# Mutating a minibinder against ribosomal protein S8

The chemical problem at this site was one of mixed character. Leucines, isoleucines and prolines offered nonpolar surface, but they lay among lysines, arginines and small polar residues. A binder had to cover the greasy patches without stranding charges or hydrogen-bonding groups away from water.

The target was the small-subunit ribosomal protein S8 from Tremellomycetes, and the binder was a helical protein of 76 residues. Every structure and binding effect here, however plausible, was computed rather than measured.

Target sequence: MSRLGSLPANLCAHLQNTSRSFHPRACIPYTNSALAISNILLRSGLVSNISLGSPAGPDPASFNTLPVPAKKLWIGLKHRDGQPVLRRMNLVSKPSFRVVVSKEELGRLLVGKRARNVPGVGIGEILIVKTPEDRREGRSNAERYMEGWEAFRAGLGGEVICRVA

Starting binder: SPYDFDVAKADTPEELHADMLDRAFFMVMGGATDEEIEAALEQIEAANPHISPEKMQELKDEFLDWIEVNEAEMAQ

In silico complex, binder last:
Amino acid sequence: MSRLGSLPANLCAHLQNTSRSFHPRACIPYTNSALAISNILLRSGLVSNISLGSPAGPDPASFNTLPVPAKKLWIGLKHRDGQPVLRRMNLVSKPSFRVVVSKEELGRLLVGKRARNVPGVGIGEILIVKTPEDRREGRSNAERYMEGWEAFRAGLGGEVICRVA
Amino acid sequence: SPYDFDVAKADTPEELHADMLDRAFFMVMGGATDEEIEAALEQIEAANPHISPEKMQELKDEFLDWIEVNEAEMAQ
Repeated sequence: MSRLGSLPANLCAHLQNTSRSFHPRACIPYTNSALAISNILLRSGLVSNISLGSPAGPDPASFNTLPVPAKKLWIGLKHRDGQPVLRRMNLVSKPSFRVVVSKEELGRLLVGKRARNVPGVGIGEILIVKTPEDRREGRSNAERYMEGWEAFRAGLGGEVICRVA
Repeated sequence: SPYDFDVAKADTPEELHADMLDRAFFMVMGGATDEEIEAALEQIEAANPHISPEKMQELKDEFLDWIEVNEAEMAQ
């Protein structure tokens, strides 16, 4: 109902725009996937820190007591030489149209070649991949999210979630 | 099939709830339309016939509420 008559929210655009506007932090909804993706951004050097909190700000002590919709993830943004470090973020696989690649197809994307109608990775760009569940190893949902080269080195393909530069 | 990867099939209502929040996050992340949201809910319901209609409606209501709250806060 609140979405009628307005543009749909776009969280990738939100992070991109917040970073380009030189804000020191961005607030996104908390889910297990949001945390996993943010940790990859942190490991890749694209963001400076991650904090659990509420719409009012970082508050890890009270986080577990919040209602689910009020749980937020606060992301510290980076800027260097007058430029945002996180410049672009685009969803690749959508719930209405999933993009899943084999290890071989992932390898093609990582070296800049096209696979599954997805352009190859550009210079300074990373992929975030959700790897298949491995029943034999019992990996958690957070362990399934990997940066593209991490997944490829582990011998895995998966769902191409987003591309980030 | 690549299109049925993570279709939000779940053994229990609790697992389904977690999977649905994951899908809600990606829909907000990508700027999904109302039509895409409704289509996703139809797919989730169809994939989980073992969940009672009453519990399914509760989960769908929670899914939509989550999206509405988080979209409104993001606009600020």

Each step mutated the running best, initially the starting binder, and was compared with it.

## Step 1: E71R and E73R

In the binder's third helix, E71 lay against target R3 and A9 and formed a salt bridge with R3. Binder E73 touched target P55 and paired with K72. Bearing E71R and E73R, the binder was predicted to bind far less strongly. No reliable pose emerged, and the pair was dropped. Reversing both charges probably turned attraction into repulsion.

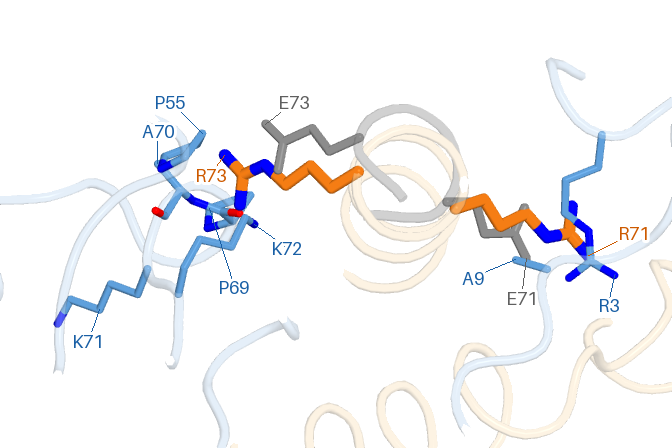
E71R and E73R overlaid on the earlier pose near target R3 and K72, with old side chains gray, new ones orange and target residues blue. These views use one predicted model apiece and draw its polar contacts as dashes; a bond that most other predictions lack is treated as absent in the text.

## Step 2: D22T and N70W

Binder D22, in the first helix, hydrogen-bonded to target S33 and paired with K130. Binder N70, in the third, touched target P29 and hydrogen-bonded to K72. Once D22T and N70W were made, the modelled grip was far looser, with no dependable placement, so neither was kept. Threonine lacks aspartate's charge and tryptophan is bulky for a small polar site, so either could have been responsible.

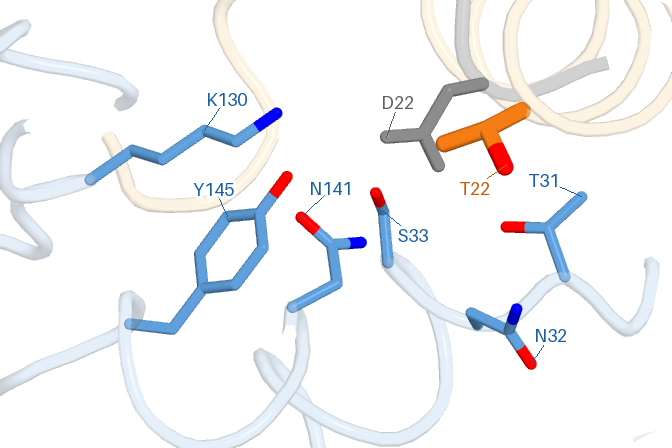
D22T overlaid on the earlier pose near target S33 and K130.

## Step 3: F25Y and E71D

Binder F25, in the first helix, nestled among target L11, T31, S33, A34 and I37, while binder E71 paired with target R3. Against the running best, F25Y with E71D was predicted to be weaker and was discarded. Its pose was uncertain. The added hydroxyl may have suited the largely nonpolar pocket poorly, or the shorter acid may have fallen short of the arginine.

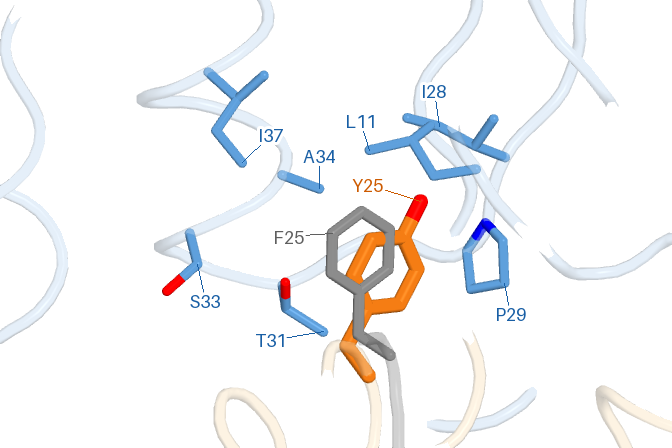
F25Y among target L11, T31, A34 and I37.

## Step 4: F5Y and M29R

Binder F5, in the N-terminal loop, rested on target V100, P132 and E159. Binder M29, in the first helix, made backbone hydrogen bonds with target L11 and C12 and packed against both, as well as I37, L91 and C162. Under F5Y and M29R, the computed interaction was strongly disfavoured. The variant found no convincing pose and was dropped. Burying arginine's charge among nonpolar residues was a plausible cause, though it was not tested alone.

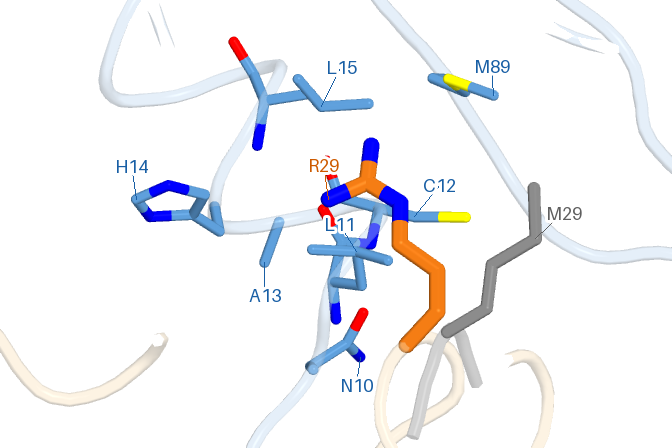
M29R overlaid on the earlier pose near target L11 and C12.

## Step 5: F26Y and E71G

Binder F26, in the first helix, contacted target S33, I37, Y145 and I161, and binder E71 still paired with target R3. The prediction for F26Y with E71G was a binder likely looser than the running best. Its placement was unreliable, and it was set aside. Glycine removes the acid and tends to destabilize helices, while tyrosine may have put a hydroxyl against nonpolar surface.

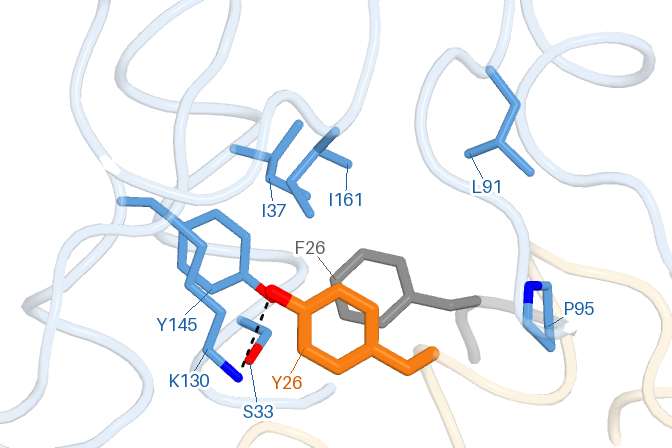
F26Y near target I37, Y145 and I161.

## Step 6: F5Y and M74Q

Binder F5 rested on target V100, P132 and E159, and binder M74, late in the third helix, on target A9, L11 and H14. With F5Y and M74Q, the binder underperformed the running best in the prediction, gave no trustworthy pose and was rejected. Both mutations made nonpolar contacts more polar, which may have discouraged their burial.

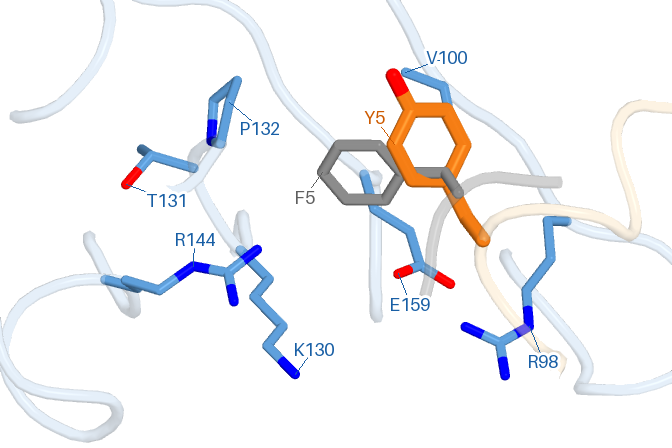
F5Y overlaid on the earlier pose near target V100, P132 and E159.

## Step 7: Y3E and W66M

Binder Y3, in the N-terminal loop, only grazed target F97 and R98. Binder W66, in the third helix, covered target P29, T31 and P69. Bearing Y3E and W66M, the binder was expected to bind less strongly. The pose was doubtful, and the pair was dropped. Aromatic rings stack well on prolines, and methionine may have been a poor substitute.

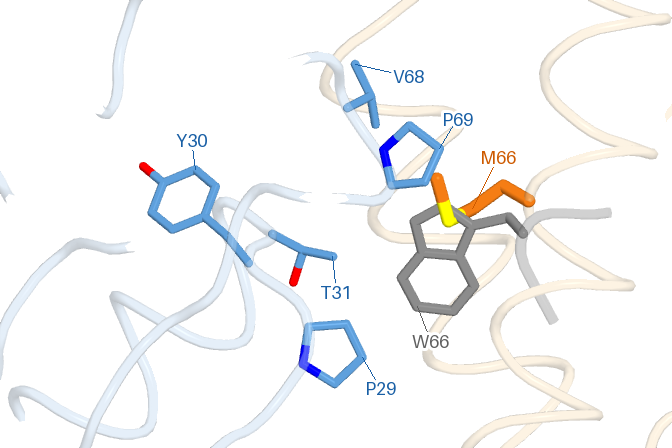
W66M near target P29, T31 and P69.

## Step 8: E36D and I67F

Binder E36, in the second helix, brushed target S96, and binder I67, in the third, lay against target R3. Once E36D and I67F were made, the predicted grip was about as tight as before, so the running best stood. Neither new residue held a steady contact. Binder D34 gained packing on target R3, while binder M27 lost target P95, changes that may have offset each other.

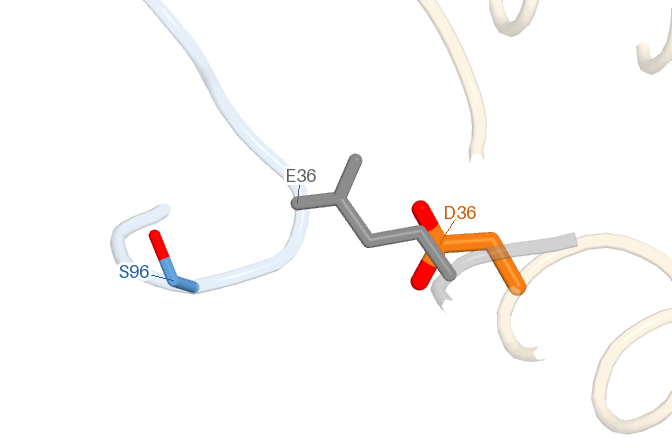
E36D near target S96.

## Step 9: D19Q and R23H

In the binder's first helix, D19 had no lasting partner, and R23 sat close to the like charge of target R98. Against the running best, D19Q with R23H was computed to be far weaker and was discarded. No clear pose formed. Removing an apparent repulsion might have been expected to help, so the contacts did not explain this result.

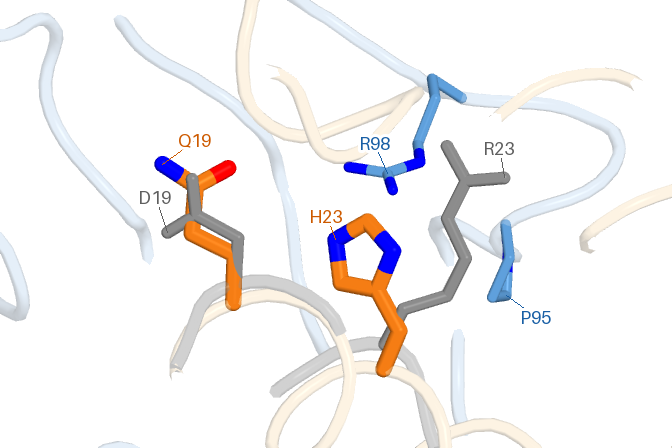
D19Q and R23H overlaid on the earlier pose near target P95 and R98.

## Step 10: R23Y and W66I

Binder R23 again faced target R98, while binder W66 covered target P29, T31 and P69. Under R23Y and W66I, the modelled interaction was heavily disfavoured, with no settled pose, and both were dropped. Losing the broad ring fitted step 7, but replacing the arginine fitted step 9, so the blame could not be assigned.

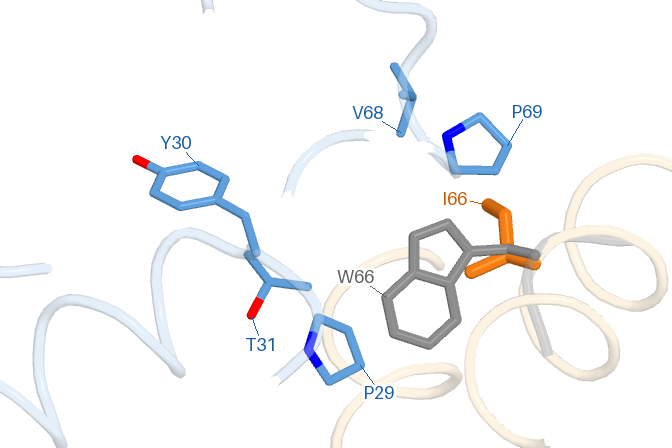
W66I overlaid on the earlier pose near target P29 and P69.

## Step 11: F25L and F26M

Binder F25 and F26 together covered a patch that included target L11, A34, I37 and I161. The prediction put F25L with F26M likely on par with the running best, which was retained.

The pose shifted. Binder L25 lay on target P29 and T31, and binder M26 only skimmed target L91. The binder also lost its M27 packing on target P95, its M29 packing on target L91 and its D34 salt bridge with target R3. Other nonpolar side chains thus seemed tolerable here, though the contacts did not explain how these losses were offset.

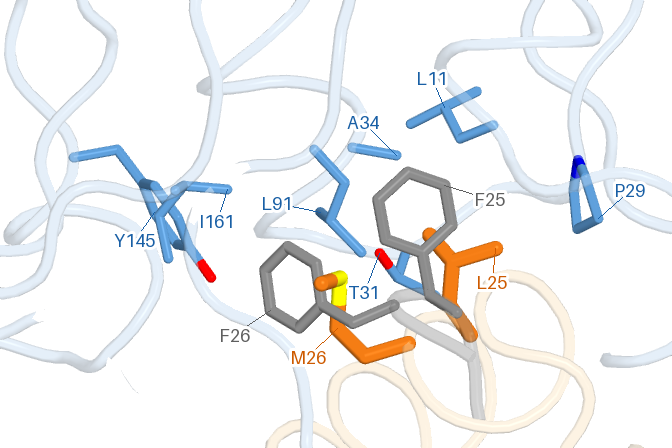
F25L and F26M near target P29, T31 and L91.

## Step 12: K9P and N70Q

Binder K9, in the N-terminal loop, had no steady partner. Binder N70 touched target P29 and hydrogen-bonded to K72. With K9P and N70Q, the binder far outperformed the running best in the prediction and took its place.

Binder Q70 kept both contacts and added a hydrogen bond to the backbone of target P69, plausibly through its longer reach. The backbone of binder P9 hydrogen-bonded to target R135. Elsewhere, binder E15 and D19 engaged target R139, the latter through a salt bridge, and binder M29 traded packing on target L11 for M89. Proline may have stiffened the loop while removing a positive charge near target arginines, but neither mutation could be credited alone.

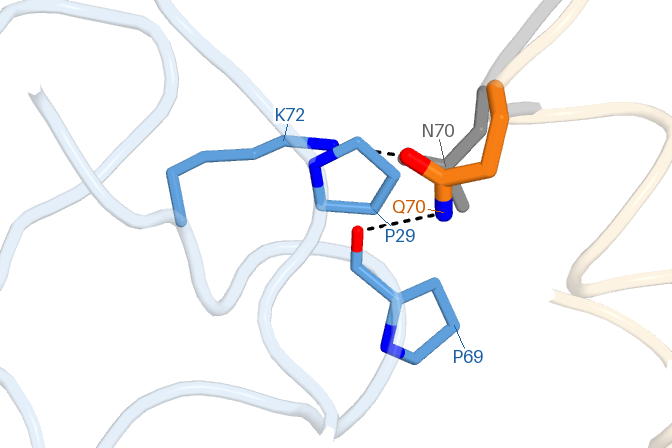
N70Q near target P29, P69 and K72.

## Step 13: V28A and A32K

Binder V28, in the first helix, shared a backbone hydrogen bond with target L11. Binder A32, in the following loop, lightly touched target P8. Bearing V28A and A32K, the binder was predicted to bind far less strongly, had no credible pose and was rejected. Alanine can make the same backbone bond, so lost side-chain support or an added positive charge near a basic surface seemed likelier causes.

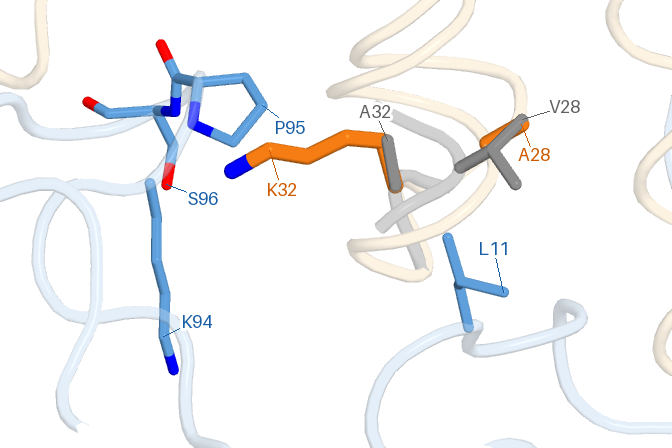
V28A and A32K overlaid on the earlier pose near target L11 and K94.

## Step 14: G30A and T33S

Binder G30, ending the first helix, made glancing contact with target N10 and L91. Binder T33, in the next loop, grazed target P8. Once G30A and T33S were made, the modelled grip was tighter, and this variant became the running best.

Binder A30 packed against target P95, while binder S33 had no steady contact. Binder F26 moved from target S33 and I37 to S93, K94 and P95, and binder E15 lost its packing on target R139. The new methyl group may have added nonpolar contact and steadied the helix, although the serine could also have contributed.

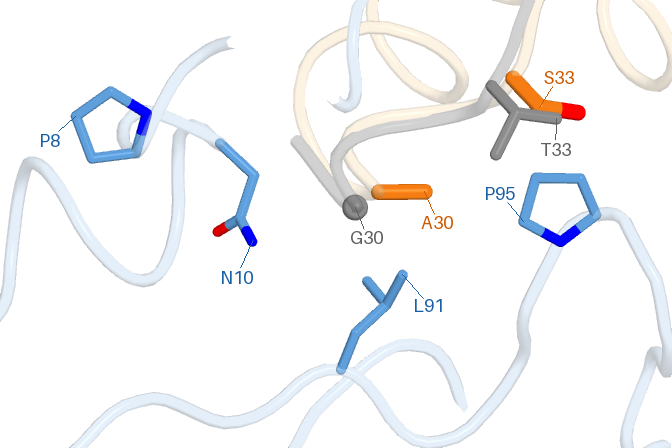
G30A and T33S near target P8, L91 and P95.

## Step 15: P2G and A24G

Neither binder P2, in the N-terminal loop, nor binder A24, in the first helix, held a steady target contact. Against the running best, P2G with A24G was predicted to be weaker and was dropped.

Binder G2 just brushed target K94, P95 and R98, and binder G24 still had no steady partner. Binder D6 gained a salt bridge with target R144, but binder E36 lost a hydrogen bond to the backbone of target S96. The glycines may have made the binder more flexible and costlier to order.

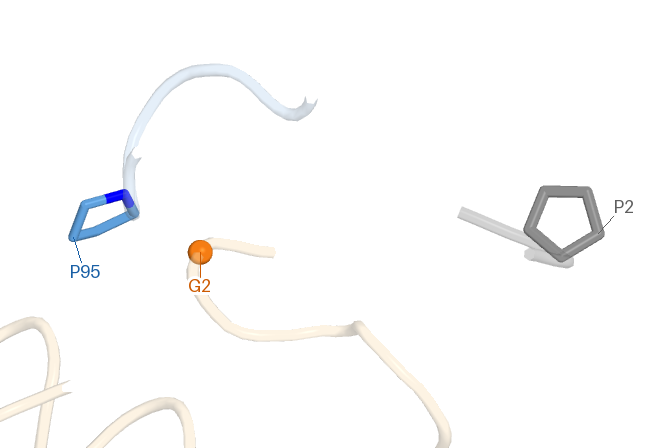
P2G near target P95, with the old binder laid onto the new pose.

## Step 16: D6Y and Q70E

Binder D6, in the N-terminal loop, paired with target R98 and K130, despite lying near acidic E159. Binder Q70 touched target P29 and hydrogen-bonded to K72 and the P69 backbone. Under D6Y and Q70E, the computed interaction was strongly disfavoured, no firm pose remained, and the pair was discarded. Tyrosine cannot form salt bridges. Glutamate might pair with lysine, but it cannot donate a hydrogen bond to a backbone carbonyl, so either change could have hurt.

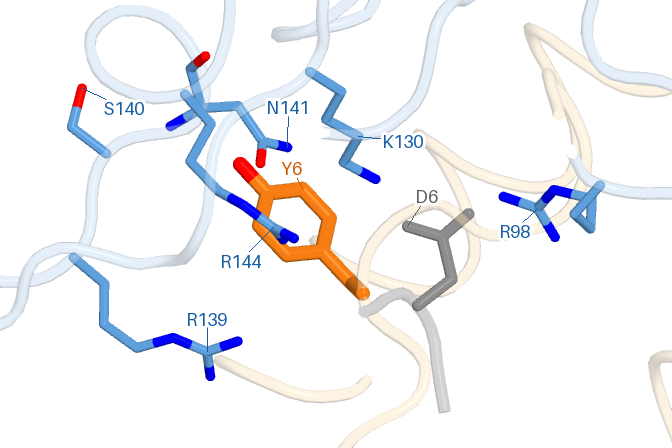
D6Y overlaid on the earlier pose near target R98 and K130.

## The resulting design

The best design overall came from step 14 and carried K9P, G30A, T33S and N70Q. It was predicted to bind far better than the start, with a confidently modelled interface.

Final binder: SPYDFDVAPADTPEELHADMLDRAFFMVMAGASDEEIEAALEQIEAANPHISPEKMQELKDEFLDWIEVQEAEMAQ

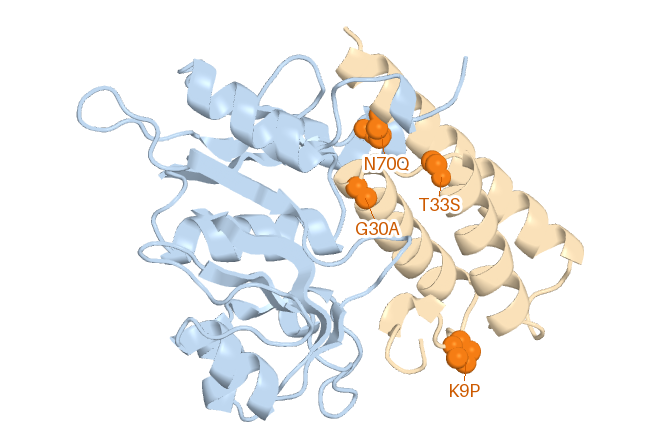
The final complex, with the target pale blue, the binder pale orange and side chains differing from the start as orange spheres.

## What this target wants from a binder

Because mutations came in pairs, these preferences are inferences. The predictions favoured a nonpolar face on the binder's first helix, with F25 and M29 against target L11, and F26, M27 and A30 against target P95. In the third helix, they favoured a broad ring at binder position 66, over target P29 and P69, and a neutral amide with glutamine's reach at 70.

Around this core, the favoured design met the target's positive charges with acids: binder D4 and D6 at target R98, D6 also at K130, E15 and D19 at R139, and E73 at K72. Binder D22 anchored hydrogen bonds around target S33.

The predictions argued against new positive charges near this basic surface, polar groups in nonpolar contacts and added glycines. They also counselled care with binder E71 and R23, since every variant replacing either fared worse, even though the arginine looked poorly placed.